Minibinder edits against the SprT-like domain-containing protein of durum wheat, worked through one mutant at a time

Target, SprT-like domain-containing protein (Triticum turgidum subsp. durum): MVGSDPEPDIAELFCHYNALYFEDSLGACAVSWAEEPLPYGDTSGCEYYPGGGGCIVLLSKSLYEFHTYSDLKNVLLHEMIHAYVCIKDNNTSHSNHGPNFQKLMNTINSSSVPDRHRPLGGYNIITLHDIRKKCYKYKCDVCGDFVRSTKIRGPSHDDCIERMGANSSCPNSACQWHRY
Starting binder, a 93-residue minibinder: SIRLSILPQLAMVLSYAVQQTGDEEKARRAREFYAQVQAANVEEAKRLIREFLDETPVEDLAPYLPIVVMGAGMSPKGLSPEEMVEALKEYLR

In silico complex, binder last:
């Protein structure tokens, strides 16, 4: 039976990041996949609710379909920083990427705290909302697992470790990756 | 076995809503509710959330119900707070 690459659990990621990087302060916030295309082809957005105090983070399904898991994580963290700055500063005039945003972005990008979801190369949260690099999807005929890679010739060992983790049962040297 | 992480997220916001009321005893119980959902399987988590919705005055939840509804993937547009609670209960069926 042919399976497909599983949909990322963005609610689990949100709760994980909230606890680890945001001091559990985003309790009035949630994350969801966008049911409609986001404006301007954006991959993500953050809608603020100043009356109740909170945000909904929306992720485009294109992040799941065309981008690496590392890209998805960086985009989610980017929107969570927006939510944090909005809520903590009680700021109705949201600087898109002002000093408070950049300070937290740099803190997370340079953090060494234990984080089971951190990609092999770490986080690379940026101030741009337009993710241009799309990925190819690969399945291993040996273990049946899935990897996403921007490499047209196939995934690297680093791509496999990023997806599978150090405790993965997938033997990188024995994998026979096929694009699908 | 698929544990729906949406359920802990919904519980997190519902718990937060009650914690914002300023009643410390309600806040303690809300934190216990959230912890229970985090440890539960899917069917138990659904039951816990439905019970919390039943037991919690809608006015304690109302400012945050739009976020909860949107987190569940639904639109809050045109819904009263009571209708949002009913929509959430149906979603959790």
């Amino acid at each position: 039976m042919v399976g497909s690459d599983p949909e990322p659990d963005i609610a689990e990621l949100f709760c994980h990041y909230n606890a680890l990087y945001f001091e559990d302060s985003l309790g009035a916030c949630a994350v969801s996949w966008a049911e409609e295309p986001l404006p301007y082809g954006d991959t993500s957005g953050c809608e603020y609710y100043p009356g109740g105090g909170g945000c909904i983070v929306l992720l485009s399904k294109s992040l799941y379909e065309f981008h690496t898991y590392s890209d998805l994580k960086n985009v989610l963290l980017h929107e969570m920083i927006h939510a944090y700055v909005c809520i903590k500063d009680n700021n109705t005039s949201h600087s898109n990427h002002g000093p408070n945003f950049q300070k937290l972005m740099n803190t997370i990008n340079s953090s060494s705290v234990p984080d089971r979801h951190r990609p092999l190369g770490g986080y690379n949260i940026i101030t741009l909302h337009d993710i241009r690099k799309k990925c190819y999807k690969y399945k291993c005929d040996v273990c049946g697992d899935f990897v996403r890679s921007t490499k047209i010739r196939g995934p690297s060992h680093d791509d496999c470790i990023e997806r599978m983790g150090a405790n993965s049962s997938c033997p990188n040297s024995a994998c026979q990756w096929h694009r699908y | 076995s698929i544990r729906l992480s949406i359920l802990p997220q919904l519980a997190m916001v519902l718990s937060y809503a009650v914690q914002q009321t300023g009643d410390e005893e309600k806040a303690r119980r809300a934190r216990e509710f959230y912890a229970q959902v985090q440890a539960a399987n899917v069917e138990e988590a659904k039951r816990l959330i439905r019970e919390f919705l039943d037991e919690t005055p809608v006015e304690d939840l109302a400012p945050y119900l739009p976020i909860v509804v949107m987190g569940a993937g639904m639109s809050p547009k045109g819904l009263s707070p009571e209708e949002m609670v009913e929509a959430l209960k149906e979603y959790l069926r």

The site on the target combined a helix stretch (A11, E12, F14, C15), strand residues (A30, V31, S32, Y49, G54, C55, I56) and loops (E7, P8, D9, L26 to C29, E35, G51, G52). Much of it was small or greasy, with exposed backbone and a few acids near the start of the chain. The binder met it mainly with helix 1, where S5 hydrogen-bonded to target D9, Q9 reached the backbone of V31, and M12 and Y16 lay along F14, G27 and A28. Further on, loop residue Y64 sat by A28 and G52, while I67 and M70 of helix 5 covered Y49 and its neighbors. The structures and binding effects described here are all computed, not measured, and none of them should be taken as a laboratory result. Whether any of these designs really binds is unknown.

Each mutant below was built on the incumbent, meaning the best design up to that point.

1. Y16L, on binder helix 1, was predicted to be damaging, so the starting design stayed the incumbent. Y16 had rested its ring on target G27 and A28. The model gave no trustworthy placement for L16, so its new contacts can't be read. A likely reason is the loss of a broad aromatic face that had covered two very small target residues.

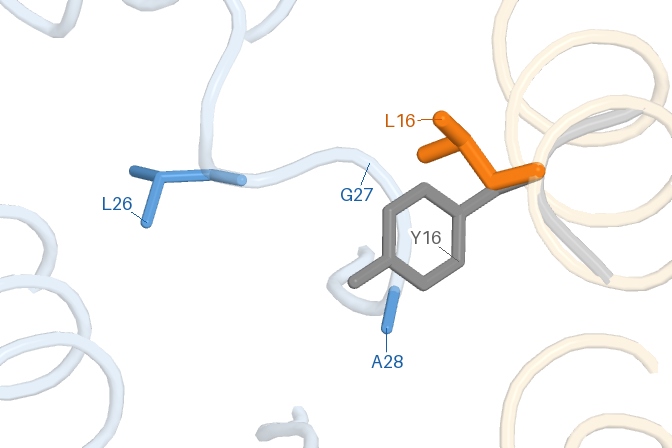
Close-up of Y16L laid onto the earlier design's pose, near target L26, G27 and A28, with the old side chain gray, the new one orange and the target's residues blue. Dashes in these pictures mark polar contacts in a single prediction; the text goes by what most predictions agree on, which may be fewer bonds.

2. S5K, Q9Y and Y16F, all on helix 1, were together computed to be unfavorable, and the incumbent was kept. S5 had hydrogen-bonded to target D9 and touched A11 and E12. Q9 had sat on A11 and A30 while bonding to the backbone of V31, and Y16 had covered G27 and A28. None of the replacements was placed reliably. Three edits changed at once, so the blame can't be divided among them.

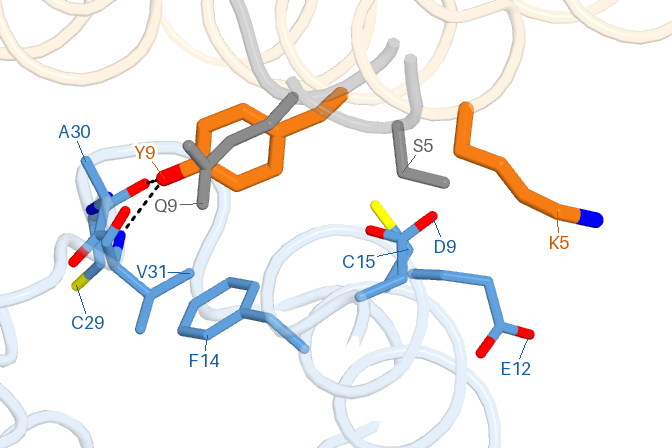
Close-up of S5K and Q9Y, with target D9, E12, F14, C15, C29, A30 and V31.

3. G71S, on helix 5, was predicted to be tolerated, with no real change, and the incumbent was not replaced. G71 had only grazed target A30, V31, S32 and I56, and S71 still grazed A30 and I56. Elsewhere, binder I67 lost its contact with C29. Serine is a small addition at a spot with little contact to lose, which probably explains the flat result.

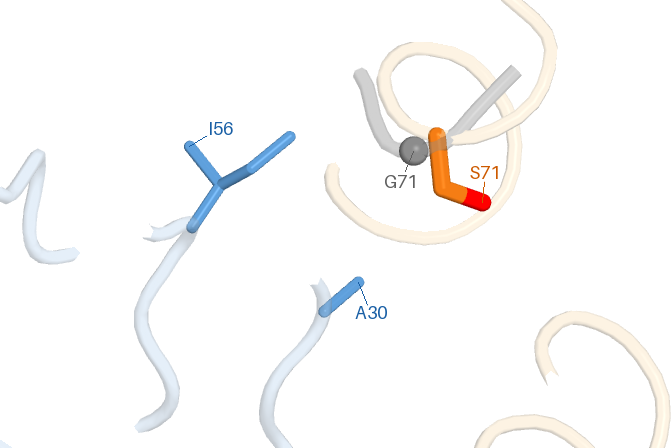
Close-up of G71S beside target A30 and I56.

4. I6Q, I67L and G71S were jointly predicted to be damaging, leaving the incumbent in place. I6 had made only marginal contact with target A11. I67 had been much busier, lying against A28, C29, Y49, G54 and C55. The mutant's pose was too uncertain to show what replaced those contacts. G71S had been harmless alone, so suspicion falls on I6Q, I67L or the combination, but nothing here separates them.

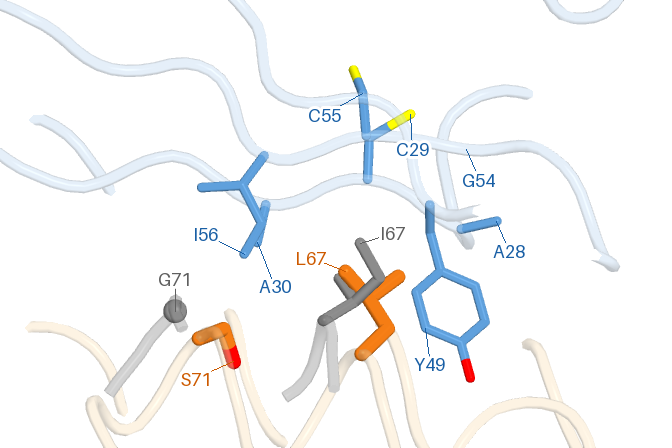
Close-up of I67L and G71S, with target A28, C29, A30, Y49, G54, C55 and I56.

5. Q9L was computed to be unfavorable, this time as a lone edit, and the incumbent stood. Q9 had combined contact with target A11 and A30 with a side-chain hydrogen bond to the backbone of V31. L9 had no dependable pose. Leucine is similar in size but can't form that hydrogen bond, which is the likeliest cost.

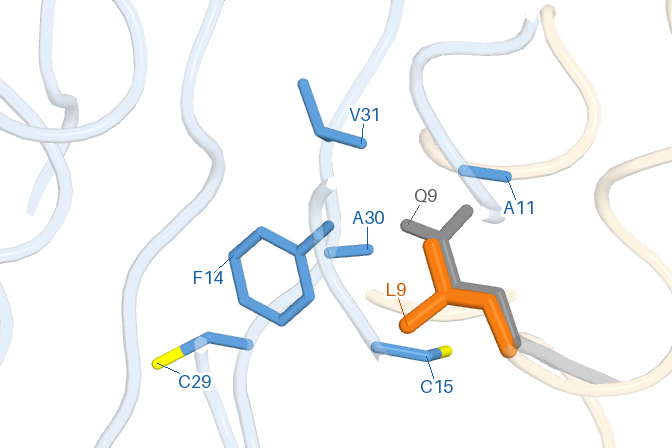
Close-up of Q9L laid onto the earlier design's pose, with target A11, F14, C15, C29, A30 and V31.

6. Q9Y, M12A and Y16F together were predicted to be damaging, and the incumbent carried on. The starting residues had spanned much of the helix 1 contact: Q9 on A11, A30 and the V31 backbone, M12 on F14 and G27, and Y16 on G27 and A28. The model couldn't settle the new side chains. M12A removed greasy bulk, but its share of the loss can't be isolated.

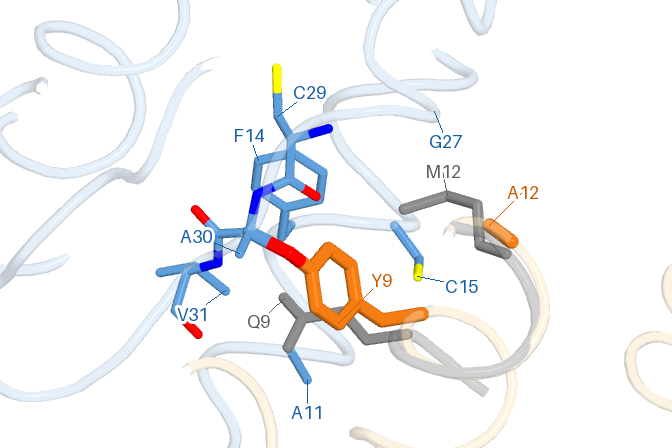
Close-up of Q9Y and M12A, with target A11, F14, C15, G27, C29, A30 and V31.

7. Y64M, in a binder loop, was predicted to be advantageous and became the new incumbent. Y64 had touched target A28 and G52 and hydrogen-bonded to the G52 backbone. M64 kept both contacts but gave up that bond. Nearby, the backbone of binder P63 gained a hydrogen bond with the backbone of G52, while M12 lost its contact with F14. A flexible, greasy side chain seems to have suited these small residues, perhaps helped by the new backbone bond.

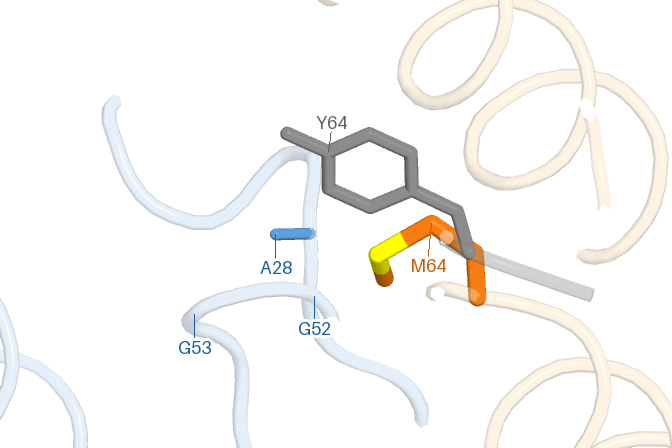
Close-up of Y64M, with target A28, G52 and G53.

8. M12R was computed to be strongly favorable, and it replaced the incumbent. In the Y64M design, M12 had been left with only G27. R12 touched both F14 and G27, and its side chain hydrogen-bonded to the backbone of G27 and C29. Arginine is long and rich in hydrogen-bonding groups, so it could plausibly satisfy exposed target backbone that methionine could not.

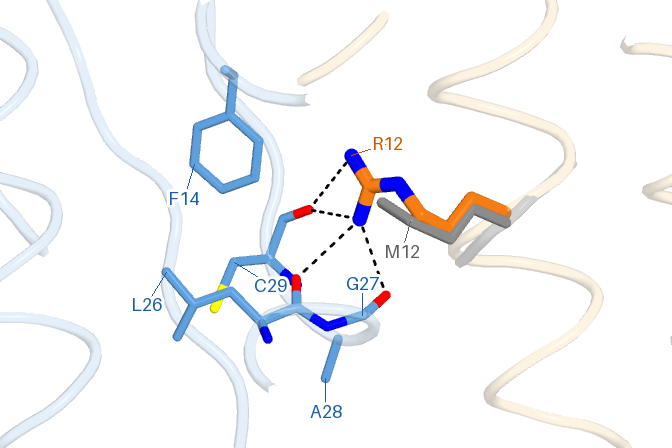
Close-up of M12R, with target F14, L26, G27, A28 and C29.

9. R12A was predicted to be severely damaging, so R12 remained in the incumbent. The arginine's contacts with F14 and G27 and its hydrogen bonds to the backbone of G27 and C29 all went, leaving A12 with only a faint touch on G27. Alanine has neither the reach nor the polar group, and this lone edit supports the view that the R12 side chain itself mattered.

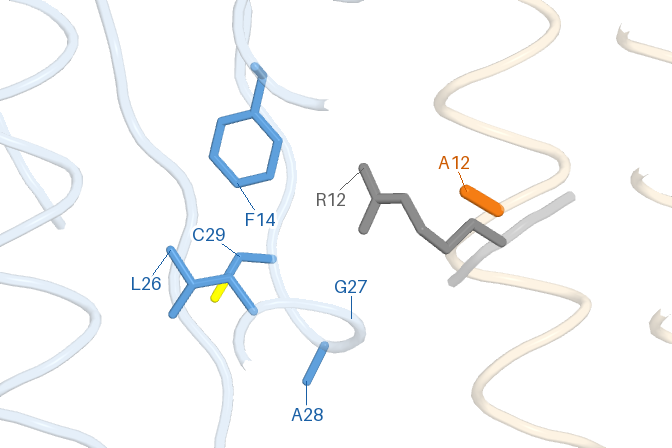
Close-up of R12A, with target F14, L26, G27, A28 and C29.

10. I67Y, on helix 5, was computed to be highly unfavorable, and the incumbent held. I67 had nestled against target Y49, G54 and C55. No believable position emerged for Y67. Tyrosine is much larger and carries a polar hydroxyl, so a poor fit among these neighbors is the probable cause.

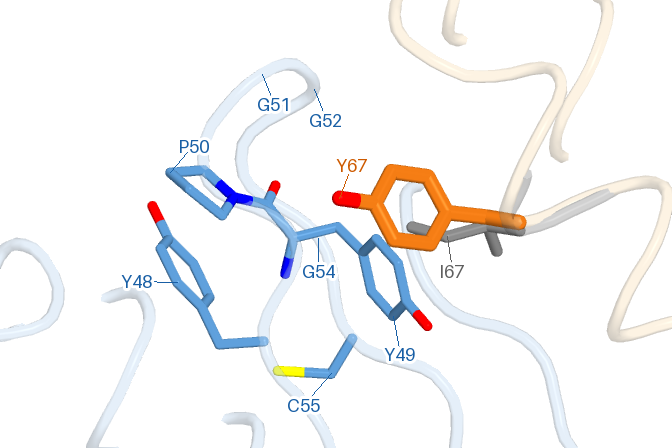
Close-up of I67Y laid onto the earlier design's pose, with target Y48, Y49, P50, G51, G52, G54 and C55.

11. P8I, M64L and L79M were together predicted to be advantageous, and all three were carried into a new incumbent. Positions 8 and 79 had no steady target contact before or after. L64 kept M64's contacts with A28 and G52. Elsewhere, V13 gained A28 and I67 gained C29, while R12 lost its hydrogen bond to the G27 backbone but kept the one to C29. The gain may reflect better greasy packing, though it can't be assigned to any one edit.

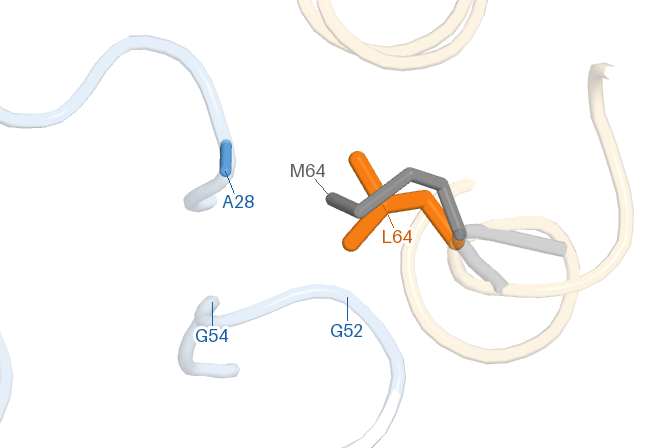
Close-up of M64L, with target A28, G52 and G54.

12. R3Y, in the loop before helix 1, was predicted to be tolerated, with binding about level, so the incumbent kept R3. That arginine had formed a salt bridge with target D9 and a hydrogen bond to the backbone of E7. Y3 had no steady contact, but neighboring I2 moved onto E7 and D9. Those new contacts may have offset the lost charge pairing.

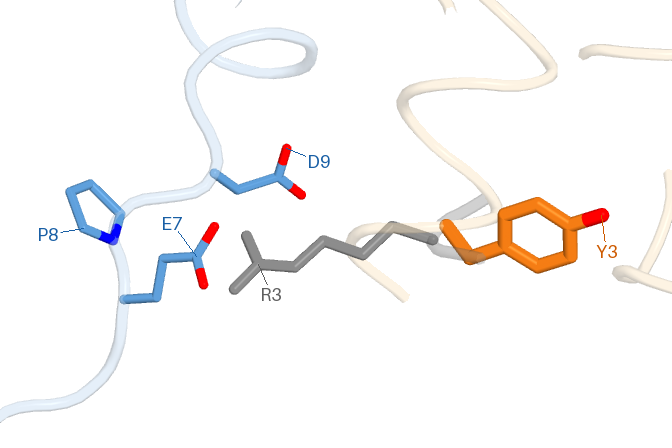
Close-up of R3Y, with target E7, P8 and D9.

13. Q9H, R12E and L64V were jointly computed to be highly unfavorable, and the incumbent was retained. H9 kept A11, A30 and the V31 backbone bond, and added F14 and C15. E12, however, made only weak contact with C15, N18 and G27, without R12's bond to the C29 backbone. V64 just grazed A28 and lost G52, and S5 lost A11. The contacts point toward positions 12 and 64 rather than 9, but the edits were never separated.

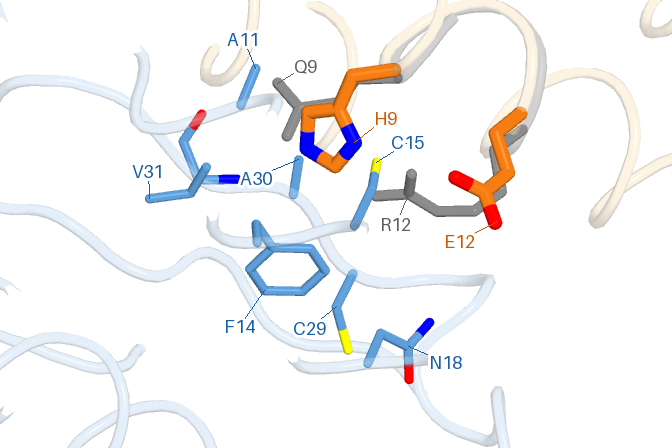
Close-up of Q9H and R12E, with target A11, F14, C15, N18, C29, A30 and V31.

14. Y16W was predicted to be tolerated, landing about even with the incumbent, which kept Y16. W16 held the contacts with G27 and A28 and added S25. Both side chains are large and aromatic, which probably explains the similar result. The extra contact brought no clear predicted benefit.

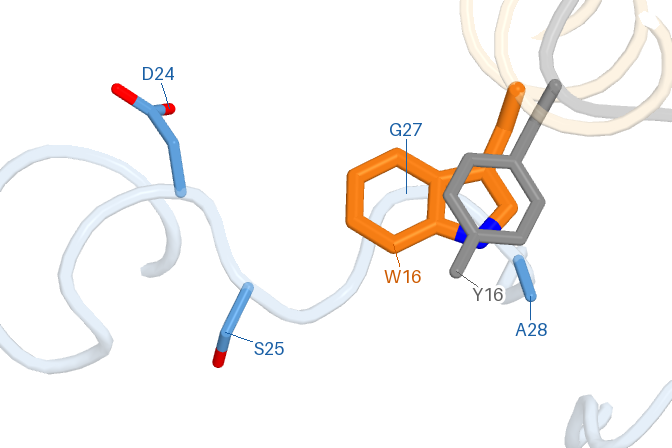
Close-up of Y16W, with target D24, S25, G27 and A28.

15. R3A, Q9S and I67F together were predicted to be severely damaging, and the incumbent survived. R3 had paired with D9, Q9 had bonded to the V31 backbone, and I67 had lain against C29, Y49, G54 and C55. The replacements had no reliable pose. Two edits shortened polar side chains and the third added bulk, but the individual costs are unknown.

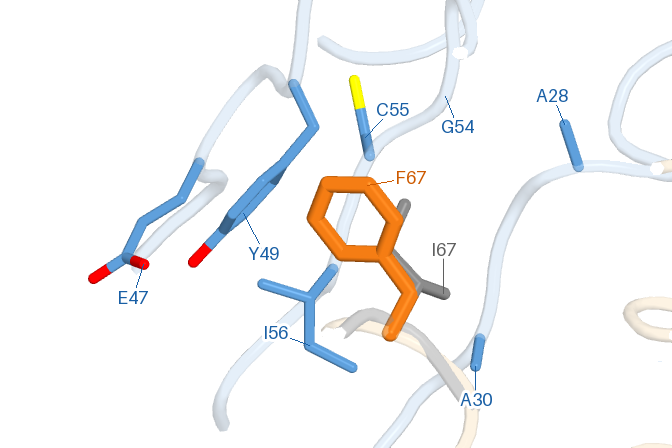
Close-up of I67F laid onto the earlier design's pose, with target A28, A30, E47, Y49, G54, C55 and I56.

16. S5L, V13A and P63G were together computed to be strongly unfavorable, so the incumbent was unchanged. S5 had hydrogen-bonded to D9 and touched A11 and E12, V13 had rested on A28, and P63 had brushed G51 and G52. The mutant's interface could not be modelled with confidence. Leucine can't replace serine's hydrogen bond, though that may be only part of the loss.

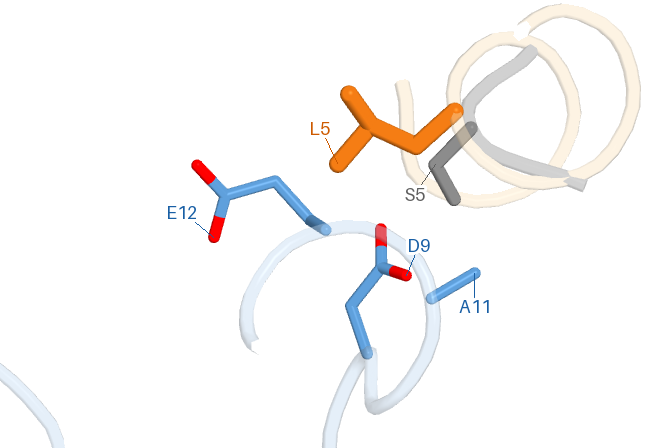
Close-up of S5L laid onto the earlier design's pose, with target D9, A11 and E12.

17. Q9E, V13D and I67A were jointly predicted to be very damaging, and the incumbent stayed put. Q9 had served A11, A30 and the V31 backbone, V13 had covered A28, and I67 had filled the area around C29, Y49, G54 and C55. No new contact could be trusted. The set added two negative charges and removed greasy bulk, a plausible but unseparated cause.

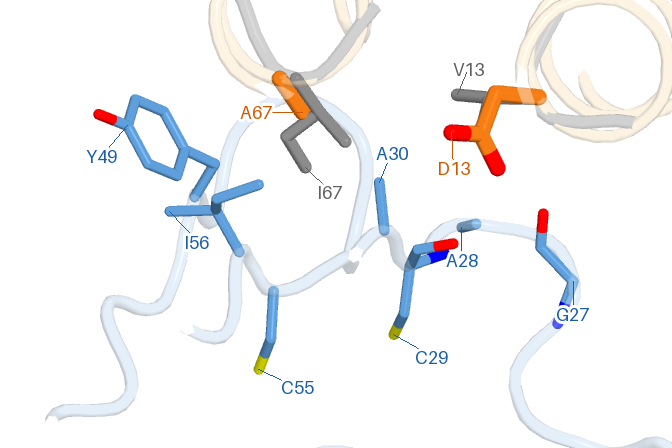
Close-up of V13D and I67A laid onto the earlier design's pose, with target G27, A28, C29, A30, Y49, C55 and I56.

The overall best was therefore the mutant from paragraph 11, which carried P8I, M12R, Y64L and L79M relative to the start. It was predicted to bind far better than the starting design, with a confidently modelled interface.

Final design: SIRLSILIQLARVLSYAVQQTGDEEKARRAREFYAQVQAANVEEAKRLIREFLDETPVEDLAPLLPIVVMGAGMSPKGMSPEEMVEALKEYLR

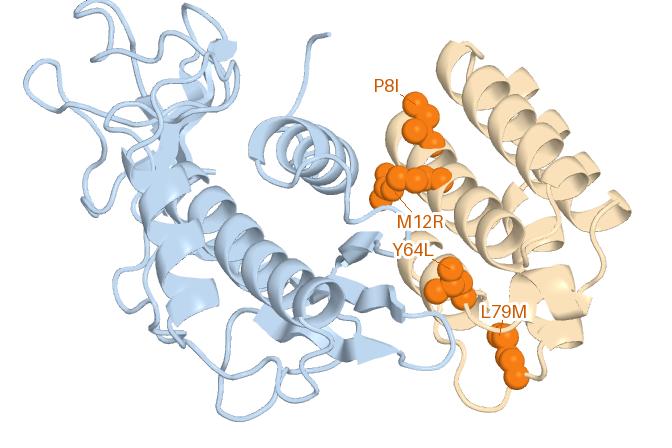
The whole final complex, with the target pale blue, the binder pale orange and the side chains that differ from the start shown as orange spheres.

What this target wants from a binder, as far as the predictions favor anything, starts with position 12. A long, positively charged arginine there reached F14, G27 and nearby backbone. Methionine was computed to be weaker and alanine far weaker, and glutamate appeared only in a losing combination. Position 9 favored glutamine, which pairs small-residue contact with a bond to the V31 backbone. Leucine failed alone, while other replacements failed only in company, and histidine kept the contacts.

Position 16 favored a large aromatic: tyrosine and tryptophan were about equal, and leucine was worse. Position 67 favored isoleucine against C29, Y49, G54 and C55. Tyrosine was clearly unfavorable there, and leucine, phenylalanine and alanine were seen only in losing groups. Position 64 favored a flexible greasy residue by A28 and G52, with methionine beating tyrosine. Leucine's advantage over methionine is less certain because it arrived with two other edits.

Near the target's acids, S5 and R3 made sensible polar contacts, but R3 could be swapped for tyrosine at little predicted cost. M70, beside Y49 and I56, was never tested. The main things to avoid are cutting back R12, losing the aromatic at 16, and putting tyrosine at 67. Acids at 9, 12 or 13 also look risky, though none was tried alone.